The binding site on the Arabidopsis thaliana B3 domain-containing protein At1g08985 poses a problem of mixed chemistry. A loop rich in proline, valine and glycine offers few side chains that can hydrogen bond, yet arginines and glutamines lie in and around it. A binder has to cover nonpolar surface while leaving those polar groups either paired or in water. Here the binder is a nanobody, and every structure and outcome is a prediction from a modeled complex, with nothing measured.

Target sequence: MDPNMMIVKTLSETDCSHDNKLILPRDKVENIVRSTGVPVPRMGIQVEILDNTNSYWVNLRQSQRGYFIGRGWGELRDARNLKAGDVIKLYWQNTKFIFSM

Starting nanobody: EVQLVESGGGLVQPGGSLTLSCAASGFTLSNRYTAWYRQAPGKKRELVAGIDVGGTTDYMDSVKGRFTISRDNAKNSVYLQMNSLRAEDTAVYYCATWRLGPGGEVLALRALWGQGTLVTVSS

The predicted pose of the binder on its target:
């Protein structure tokens, strides 16, 4: 397992708010982008988050302040009942993120 | 047949300029995200510049101010104007294009790639 493909995030209050956005660490997303060549244009890229057998299609975007997952995050958050302080892991594998806690 | 064809590569001295072209046939580029990548020998491929359907551009830091990506929908082509070239810009340059979803996001990671065109910056 390549640690450069792993994002570990302790969820903030904002990540669990009704804004339905997951803020990602810039350096970790940049490691993935640099290593894989995956494009993240302004309107984003649709990617899959796989949580065991459950598939969530999300939009990974870049803004002036960094990277975030917008559309689709809320569904995963609600299905897993995620709260601020929870630690999540997103591992980039081929074309998708593998979700774990 | 569906393809992208890059052209315009060559040998140029440091400080020189080149224009790369990426022409599509069998489909249109106007509703796609298109980008230039480069790969130097022994290095990972890296995203150089991209242009979305609305014309918004993005660049890797090391080429900002020197390179300009543009699209000409009438010619079904995307261009990379490269100015102030440096030895570290030496690479095979590829164009790639992706289909877009309803929100303008890149769908699926299946890009259509061109064959590449070699740029050598050497005195």
């Amino acid at each position: 397992m390549d640690p450069n493909m792993m994002i570990v995030k302790t969820l903030s209050e904002t990540d669990c708010s009704h804004d339905n956005k997951l803020i990602l660490p810039r350096d970790k997303v940049e490691n993935i982008v640099r290593s894989t060549g995956v494009p993240v244009p302004r309107m984003g890229i649709q990617v899959e988050i796989l949580d065991n057998t459950n598939s969530y299609w999300v939009n990974l975007r870049q803004s002036q302040r960094g990277y975030f997952i917008g559309r689709g995050w809320g569904e995963l958050r609600d299905a897993r009942n995620l709260k601020a302080g929870d630690v999540i892991k997103l591992y980039w594998q081929n074309t998708k993120f593998i979700f774990s806690m | 047949e569906v393809q992208l064809v890059e052209s315009g590569g060559g040998l140029v001295q440091p400080g020189g300029s080149l224009t790369l072209s990426c022409a599509a046939s069998g489909f249109t580029l106007s509703n796609r995200y298109t980008a230039w990548y480069r790969q130097a020998p022994g290095k990972k491929r890296e995203l150089v510049a991209g242009i979305d359907v609305g014309g918004t551009t993005d660049y890797m830091d090391s080429v900002k101010g020197r390179f300009t990506i543009s699209r000409d929908n009438a010619k079904n082509s995307v261009y990379l104007q490269m100015n102030s070239l440096r030895a570290e810009d030496t690479a095979v340059y590829y164009c790639a294009t992706w289909r877009l979803g309803p929100g303008g996001e890149v769908l699926a990671l299946r890009a259509l790639w061109g064959q590449g065109t070699l740029v050598t910056v050497s005195s």

Residues are numbered sequentially along each chain, without an antibody numbering scheme. In the starting model, binder Y33 in CDR1 rests on target P41, W98 in CDR3 rests on target P39, and framework Y37 hydrogen bonds to the backbone of target G37. Further along CDR3, V106 touches target P41 and I45 and pairs its backbone with target G44 and Q46. Binder E105 lies against target I45 and Q46 and forms a salt bridge with target R71. This design is the current lead at the outset.

## Candidate 1: L107S and L109M

Two CDR3 leucines change through L107S and L109M, and the predicted effect is negative. Binder L107 had touched target Q46, and L109 target T95. The candidate has no reliable pose, so its contacts cannot explain the loss or assign it to either edit.

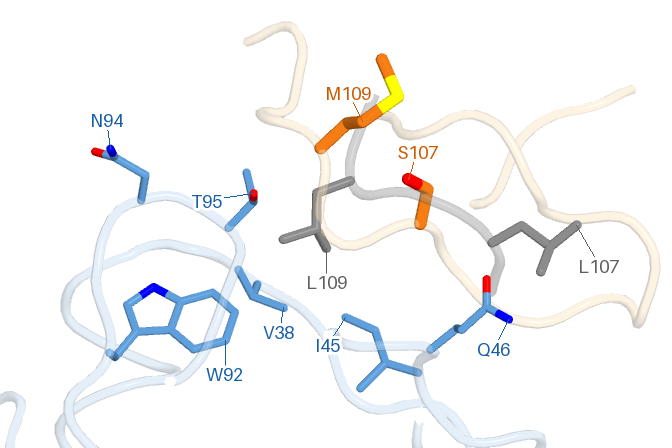
L107S and L109M are shown near target V38, I45, Q46 and T95, with old side chains gray, new ones orange and target residues blue. Only one of the repeated predictions is pictured each time, with dashes for its possible hydrogen bonds; the text counts only contacts that most of the models share.

## Candidate 2: G103F and L109G

With G103F and L109G in CDR3, computed binding goes up. Binder G103 only grazed target M43, whereas F103 lies against target R71, and aromatic rings generally pair well with arginine. G109 gives up the contact with target T95. Binder A108 gains a backbone hydrogen bond with target Q46, while E105 loses its salt bridge. Either the ring or a more flexible loop could be responsible, and both edits carry forward.

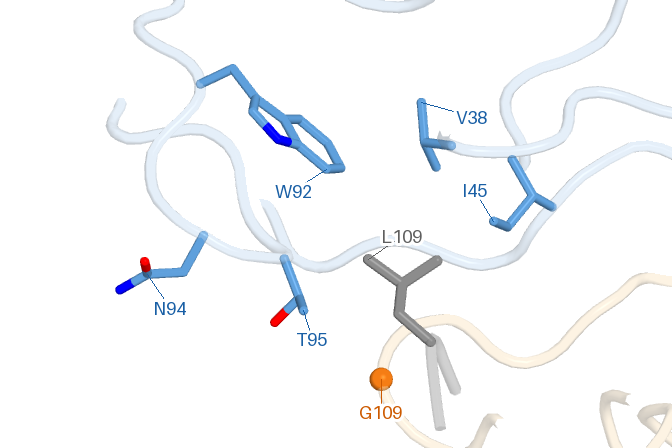
L109G is shown with target V38, I45, W92, N94 and T95.

## Candidate 3: A108P

The CDR3 edit A108P is predicted to be advantageous. Alanine touched target I45 and made a backbone hydrogen bond with target Q46; proline instead packs against Q46. Its ring restricts the backbone, which may preshape the loop enough to outweigh the lost bond. A108P joins the current lead.

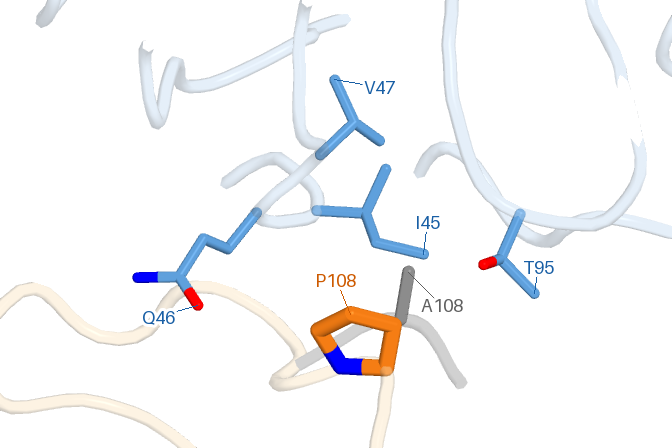
A108P is shown beside target I45, Q46, V47 and T95.

## Candidate 4: V106D

V106D in CDR3 sends computed binding sharply down. Valine sat against target P41 and I45, with its backbone bonded to target G44 and Q46. No dependable pose emerges with aspartate, plausibly because a charge is costly to bury against these nonpolar residues.

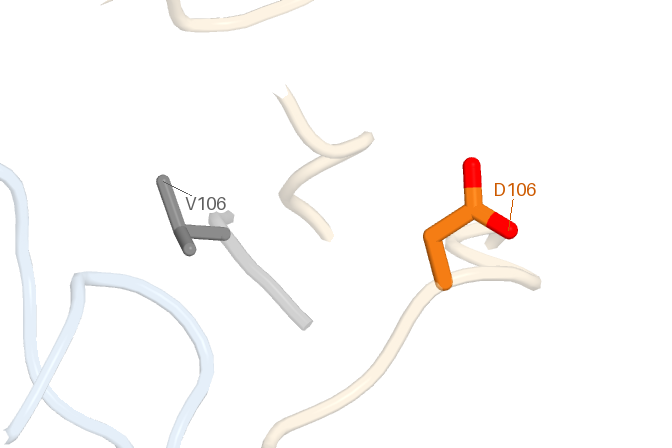
V106D is shown with the old binder laid onto the new pose and no target residue close enough to draw.

## Candidate 5: Y33I

In CDR1, Y33I is predicted to be severely damaging. The current lead's tyrosine spans target P39 and P41, while the isoleucine variant cannot be placed with confidence. Aromatic faces suit proline rings, and a short, branched side chain probably cannot cover the same surface.

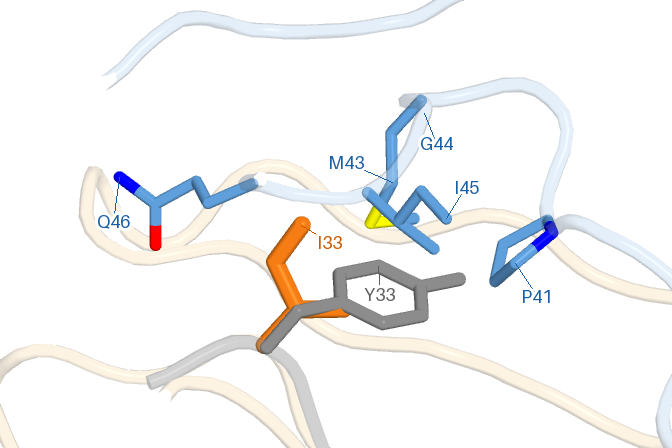
Y33I is shown near target P41, M43, G44, I45 and Q46, with the old binder laid onto the new pose.

## Candidate 6: L107Q

Computed binding goes down with L107Q in CDR3. Leucine packed against target Q46, which the new glutamine hardly reaches. Binder F103 also leaves target R71, and the E105 salt bridge returns. Leucine's nonpolar packing appears more useful here than an amide that finds no partner.

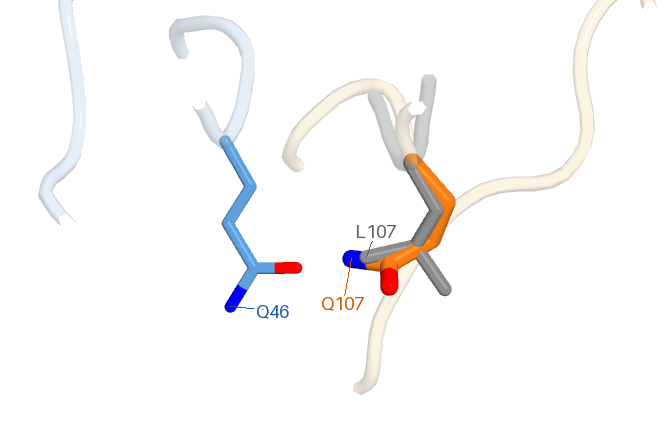
L107Q is shown next to target Q46.

## Candidate 7: V106T and P108I

Together, V106T and P108I have a strongly negative predicted effect. The old CDR3 residues engaged target P41, G44, I45 and Q46, and the new arrangement is uncertain. Threonine brings a hydroxyl to a nonpolar contact and isoleucine removes proline's constraint, so either could contribute.

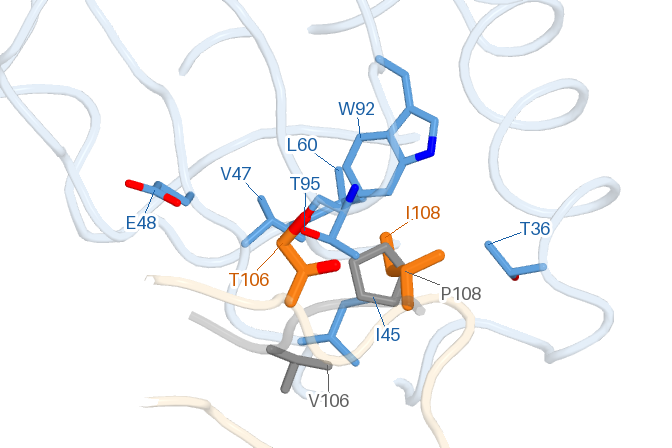
V106T and P108I are shown near target I45, V47, W92 and T95, with the old binder laid onto the new pose.

## Candidate 8: Y33M

For Y33M in CDR1, computed binding goes down steeply. No trustworthy pose replaces tyrosine's packing on target P39 and P41. Flexible methionine fares as poorly as branched isoleucine, suggesting that hydrophobicity alone cannot stand in for tyrosine's broad ring.

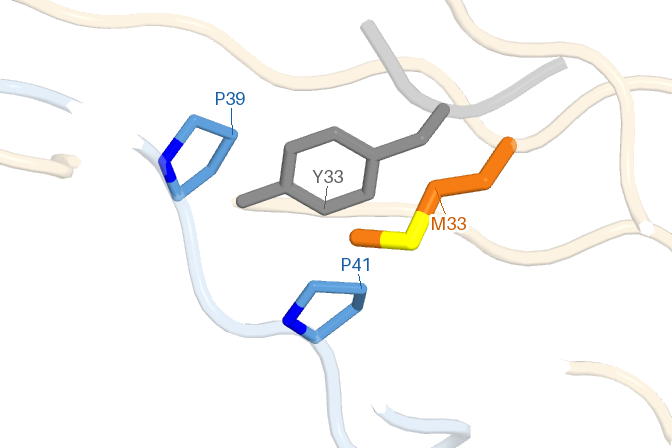
Y33M is shown with target P39 and P41.

## Candidate 9: E105A

E105A in CDR3 is predicted to be highly damaging. In the current lead, glutamate only brushes target M43 through Q46, N59 and R71. Alanine packs against target I45 and Q46, while binder D52 gains contact with target M43 and binder D58 hydrogen bonds to the backbone of target R42. Binder P108 loses target Q46, but these changes do not readily explain so large a drop.

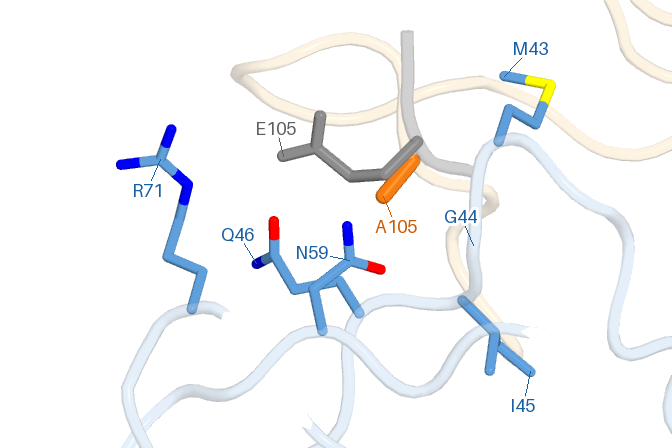
E105A is shown among target M43, G44, I45, Q46, N59 and R71.

## Candidate 10: E105W

At the same position, E105W is predicted to be tolerated, with little net change. Tryptophan replaces glutamate's light touches with packing on target I45, Q46, V58, N59 and R71, and the pose shifts. Binder D52 reaches target M43, and binder K44 meets the like-charged target R34. Binder Y33, Y37 and F103 lose their packing on target P39, G37 and R71, respectively. Gains and losses seem to cancel, and the current lead keeps E105.

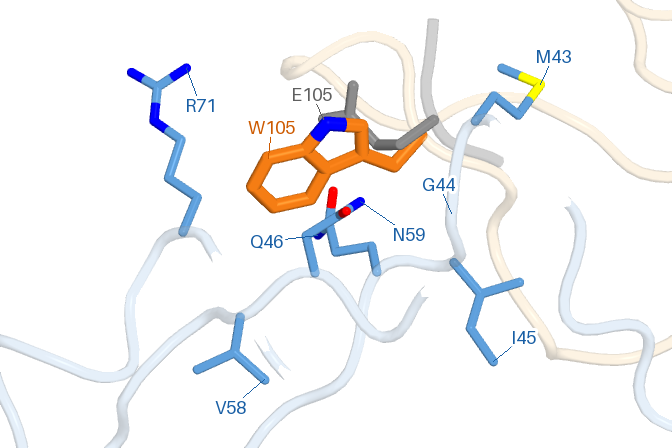
E105W is shown with target I45, Q46, V58, N59 and R71.

## Candidate 11: F103D and V106I

Pairing F103D with V106I in CDR3 drives computed binding far down. Binder F103 had rested on target R71, and V106 on target P41 and I45. Aspartate could in principle pair with the arginine, but there is no credible pose to show it, and the two effects cannot be separated.

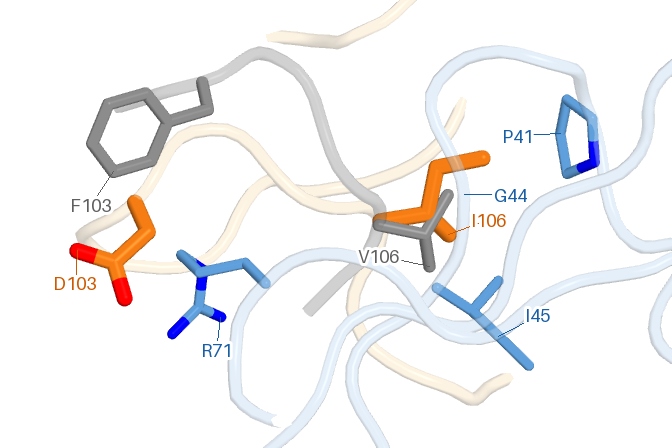
F103D and V106I are shown with target P41, G44, I45 and R71.

## Candidate 12: F103S and G104F

The predicted effect of F103S with G104F is strongly negative. The edits move the aromatic ring one step along CDR3, from its contact with target R71 to a position that skimmed target M43. The pose becomes unreliable, perhaps through losing that contact or glycine's backbone freedom.

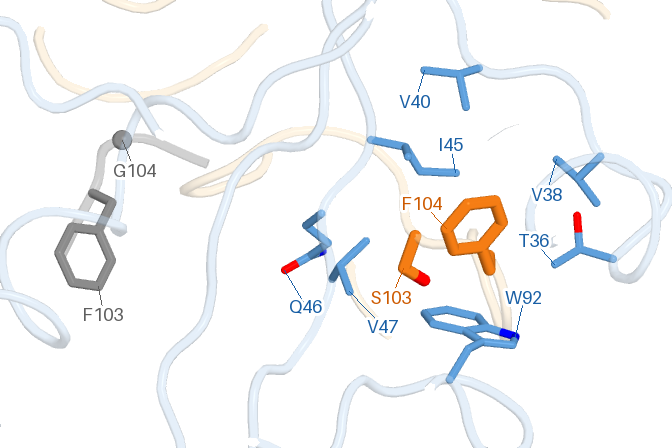
F103S and G104F are shown near target V38, V40, I45 and Q46, with the old binder laid onto the new pose.

## Candidate 13: W98I and P108A

The CDR3 pair W98I and P108A is predicted to be very damaging. Binder W98 covered target P39 and P108 touched target Q46; the variant has no well-defined placement. Since candidate 2 holds a pose with A108, losing the tryptophan is the likelier cause.

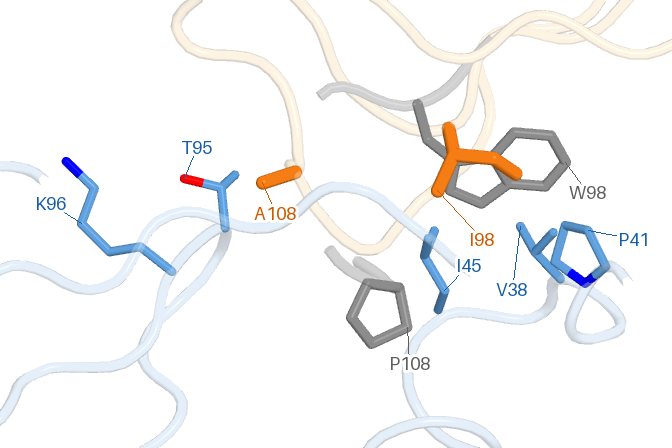
W98I and P108A are shown near target V38, P41, I45 and T95, with the old binder laid onto the new pose.

## Candidate 14: F103W and P108H

When F103W and P108H are combined in CDR3, computed binding goes down. Tryptophan keeps phenylalanine's contact with target R71, while histidine touches target I45 and T95 in place of Q46. A new salt bridge between binder D61 and target R34 apparently does not compensate.

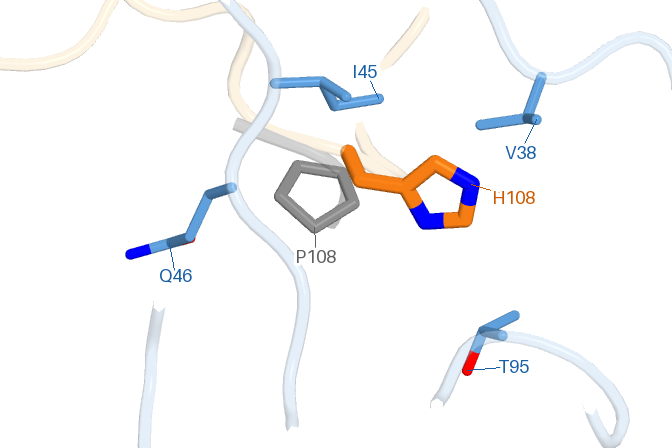
P108H is shown with target V38, I45, Q46 and T95.

## Candidate 15: P108H

On its own, P108H has a negative predicted effect. Histidine trades target Q46 for target W57, and binder K44 gains a hydrogen bond to target S35. Losing proline's fit or rigidity may be the cost, and could also account for candidate 14.

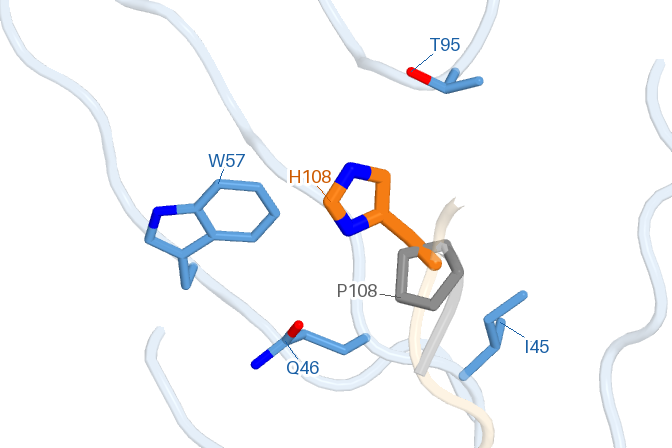
P108H is shown with target I45, Q46, W57 and T95.

## Candidate 16: V106I and P108A

V106I with P108A leaves computed binding about level. Isoleucine retains valine's packing and backbone bonds and also reaches target P39. Alanine keeps contact with target Q46, adds a backbone hydrogen bond to it and touches target W57, while binder E105 regains its salt bridge. Since proline outperformed alanine earlier, isoleucine may be offsetting the reversal, which also casts suspicion on F103D in candidate 11. Neither edit is kept.

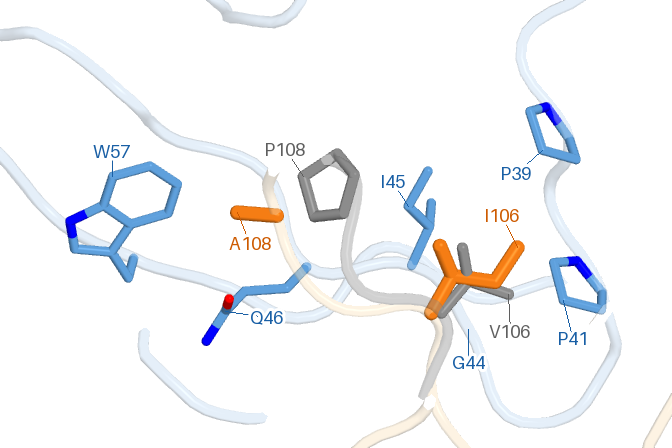
V106I and P108A are shown with target P39, P41, G44, I45, Q46 and W57.

## Candidate 17: T56I

In CDR2, T56I has a slightly positive predicted effect. Threonine scarcely met target R42, whereas isoleucine packs against it, plausibly using the nonpolar stretch of the arginine side chain. The edit is kept.

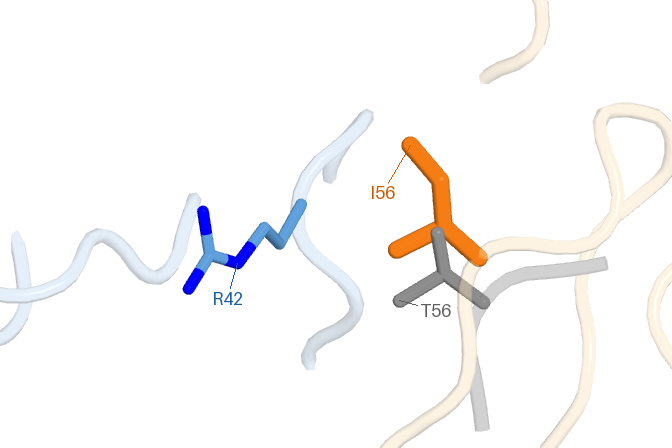
T56I is shown beside target R42.

## The resulting design and the target's preferences

The best design overall is candidate 17, which carries T56I, G103F, A108P and L109G. Its predicted binding is far better than that of the start, with moderate confidence in the modeled interface.

Final sequence: EVQLVESGGGLVQPGGSLTLSCAASGFTLSNRYTAWYRQAPGKKRELVAGIDVGGITDYMDSVKGRFTISRDNAKNSVYLQMNSLRAEDTAVYYCATWRLGPFGEVLPGRALWGQGTLVTVSS

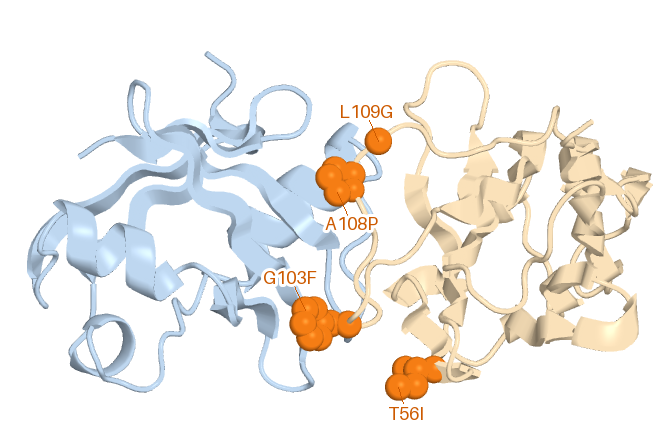
The whole final complex is shown with the target pale blue, the binder pale orange and side chains that differ from the start as orange spheres.

The predictions favor aromatic cover for the target's prolines: binder Y33 over P39 and P41, and probably W98 over P39. The framework adds L47 against target P39 and a hydrogen bond from Y37 to target G37, though neither position is varied. At binder position 106, they favor valine or isoleucine against target P41 and I45, with the backbone paired to target G44 and Q46. Leucine at 107 and proline at 108 are the preferred neighbors.

Near target R71, the models prefer glutamate or tryptophan to alanine at binder position 105. An aromatic residue at binder position 103 also appears helpful, but it is never tested alone, and in the final model R71 pairs with E105 while F103 is not among the main contacts. Isoleucine at binder position 56 offers a small predicted gain against target R42.

The changes to avoid, on these predictions, are aliphatic replacements for the binder's proline-facing rings, charge at 106, polar residues at 107, histidine at 108 and trimming 105 to alanine.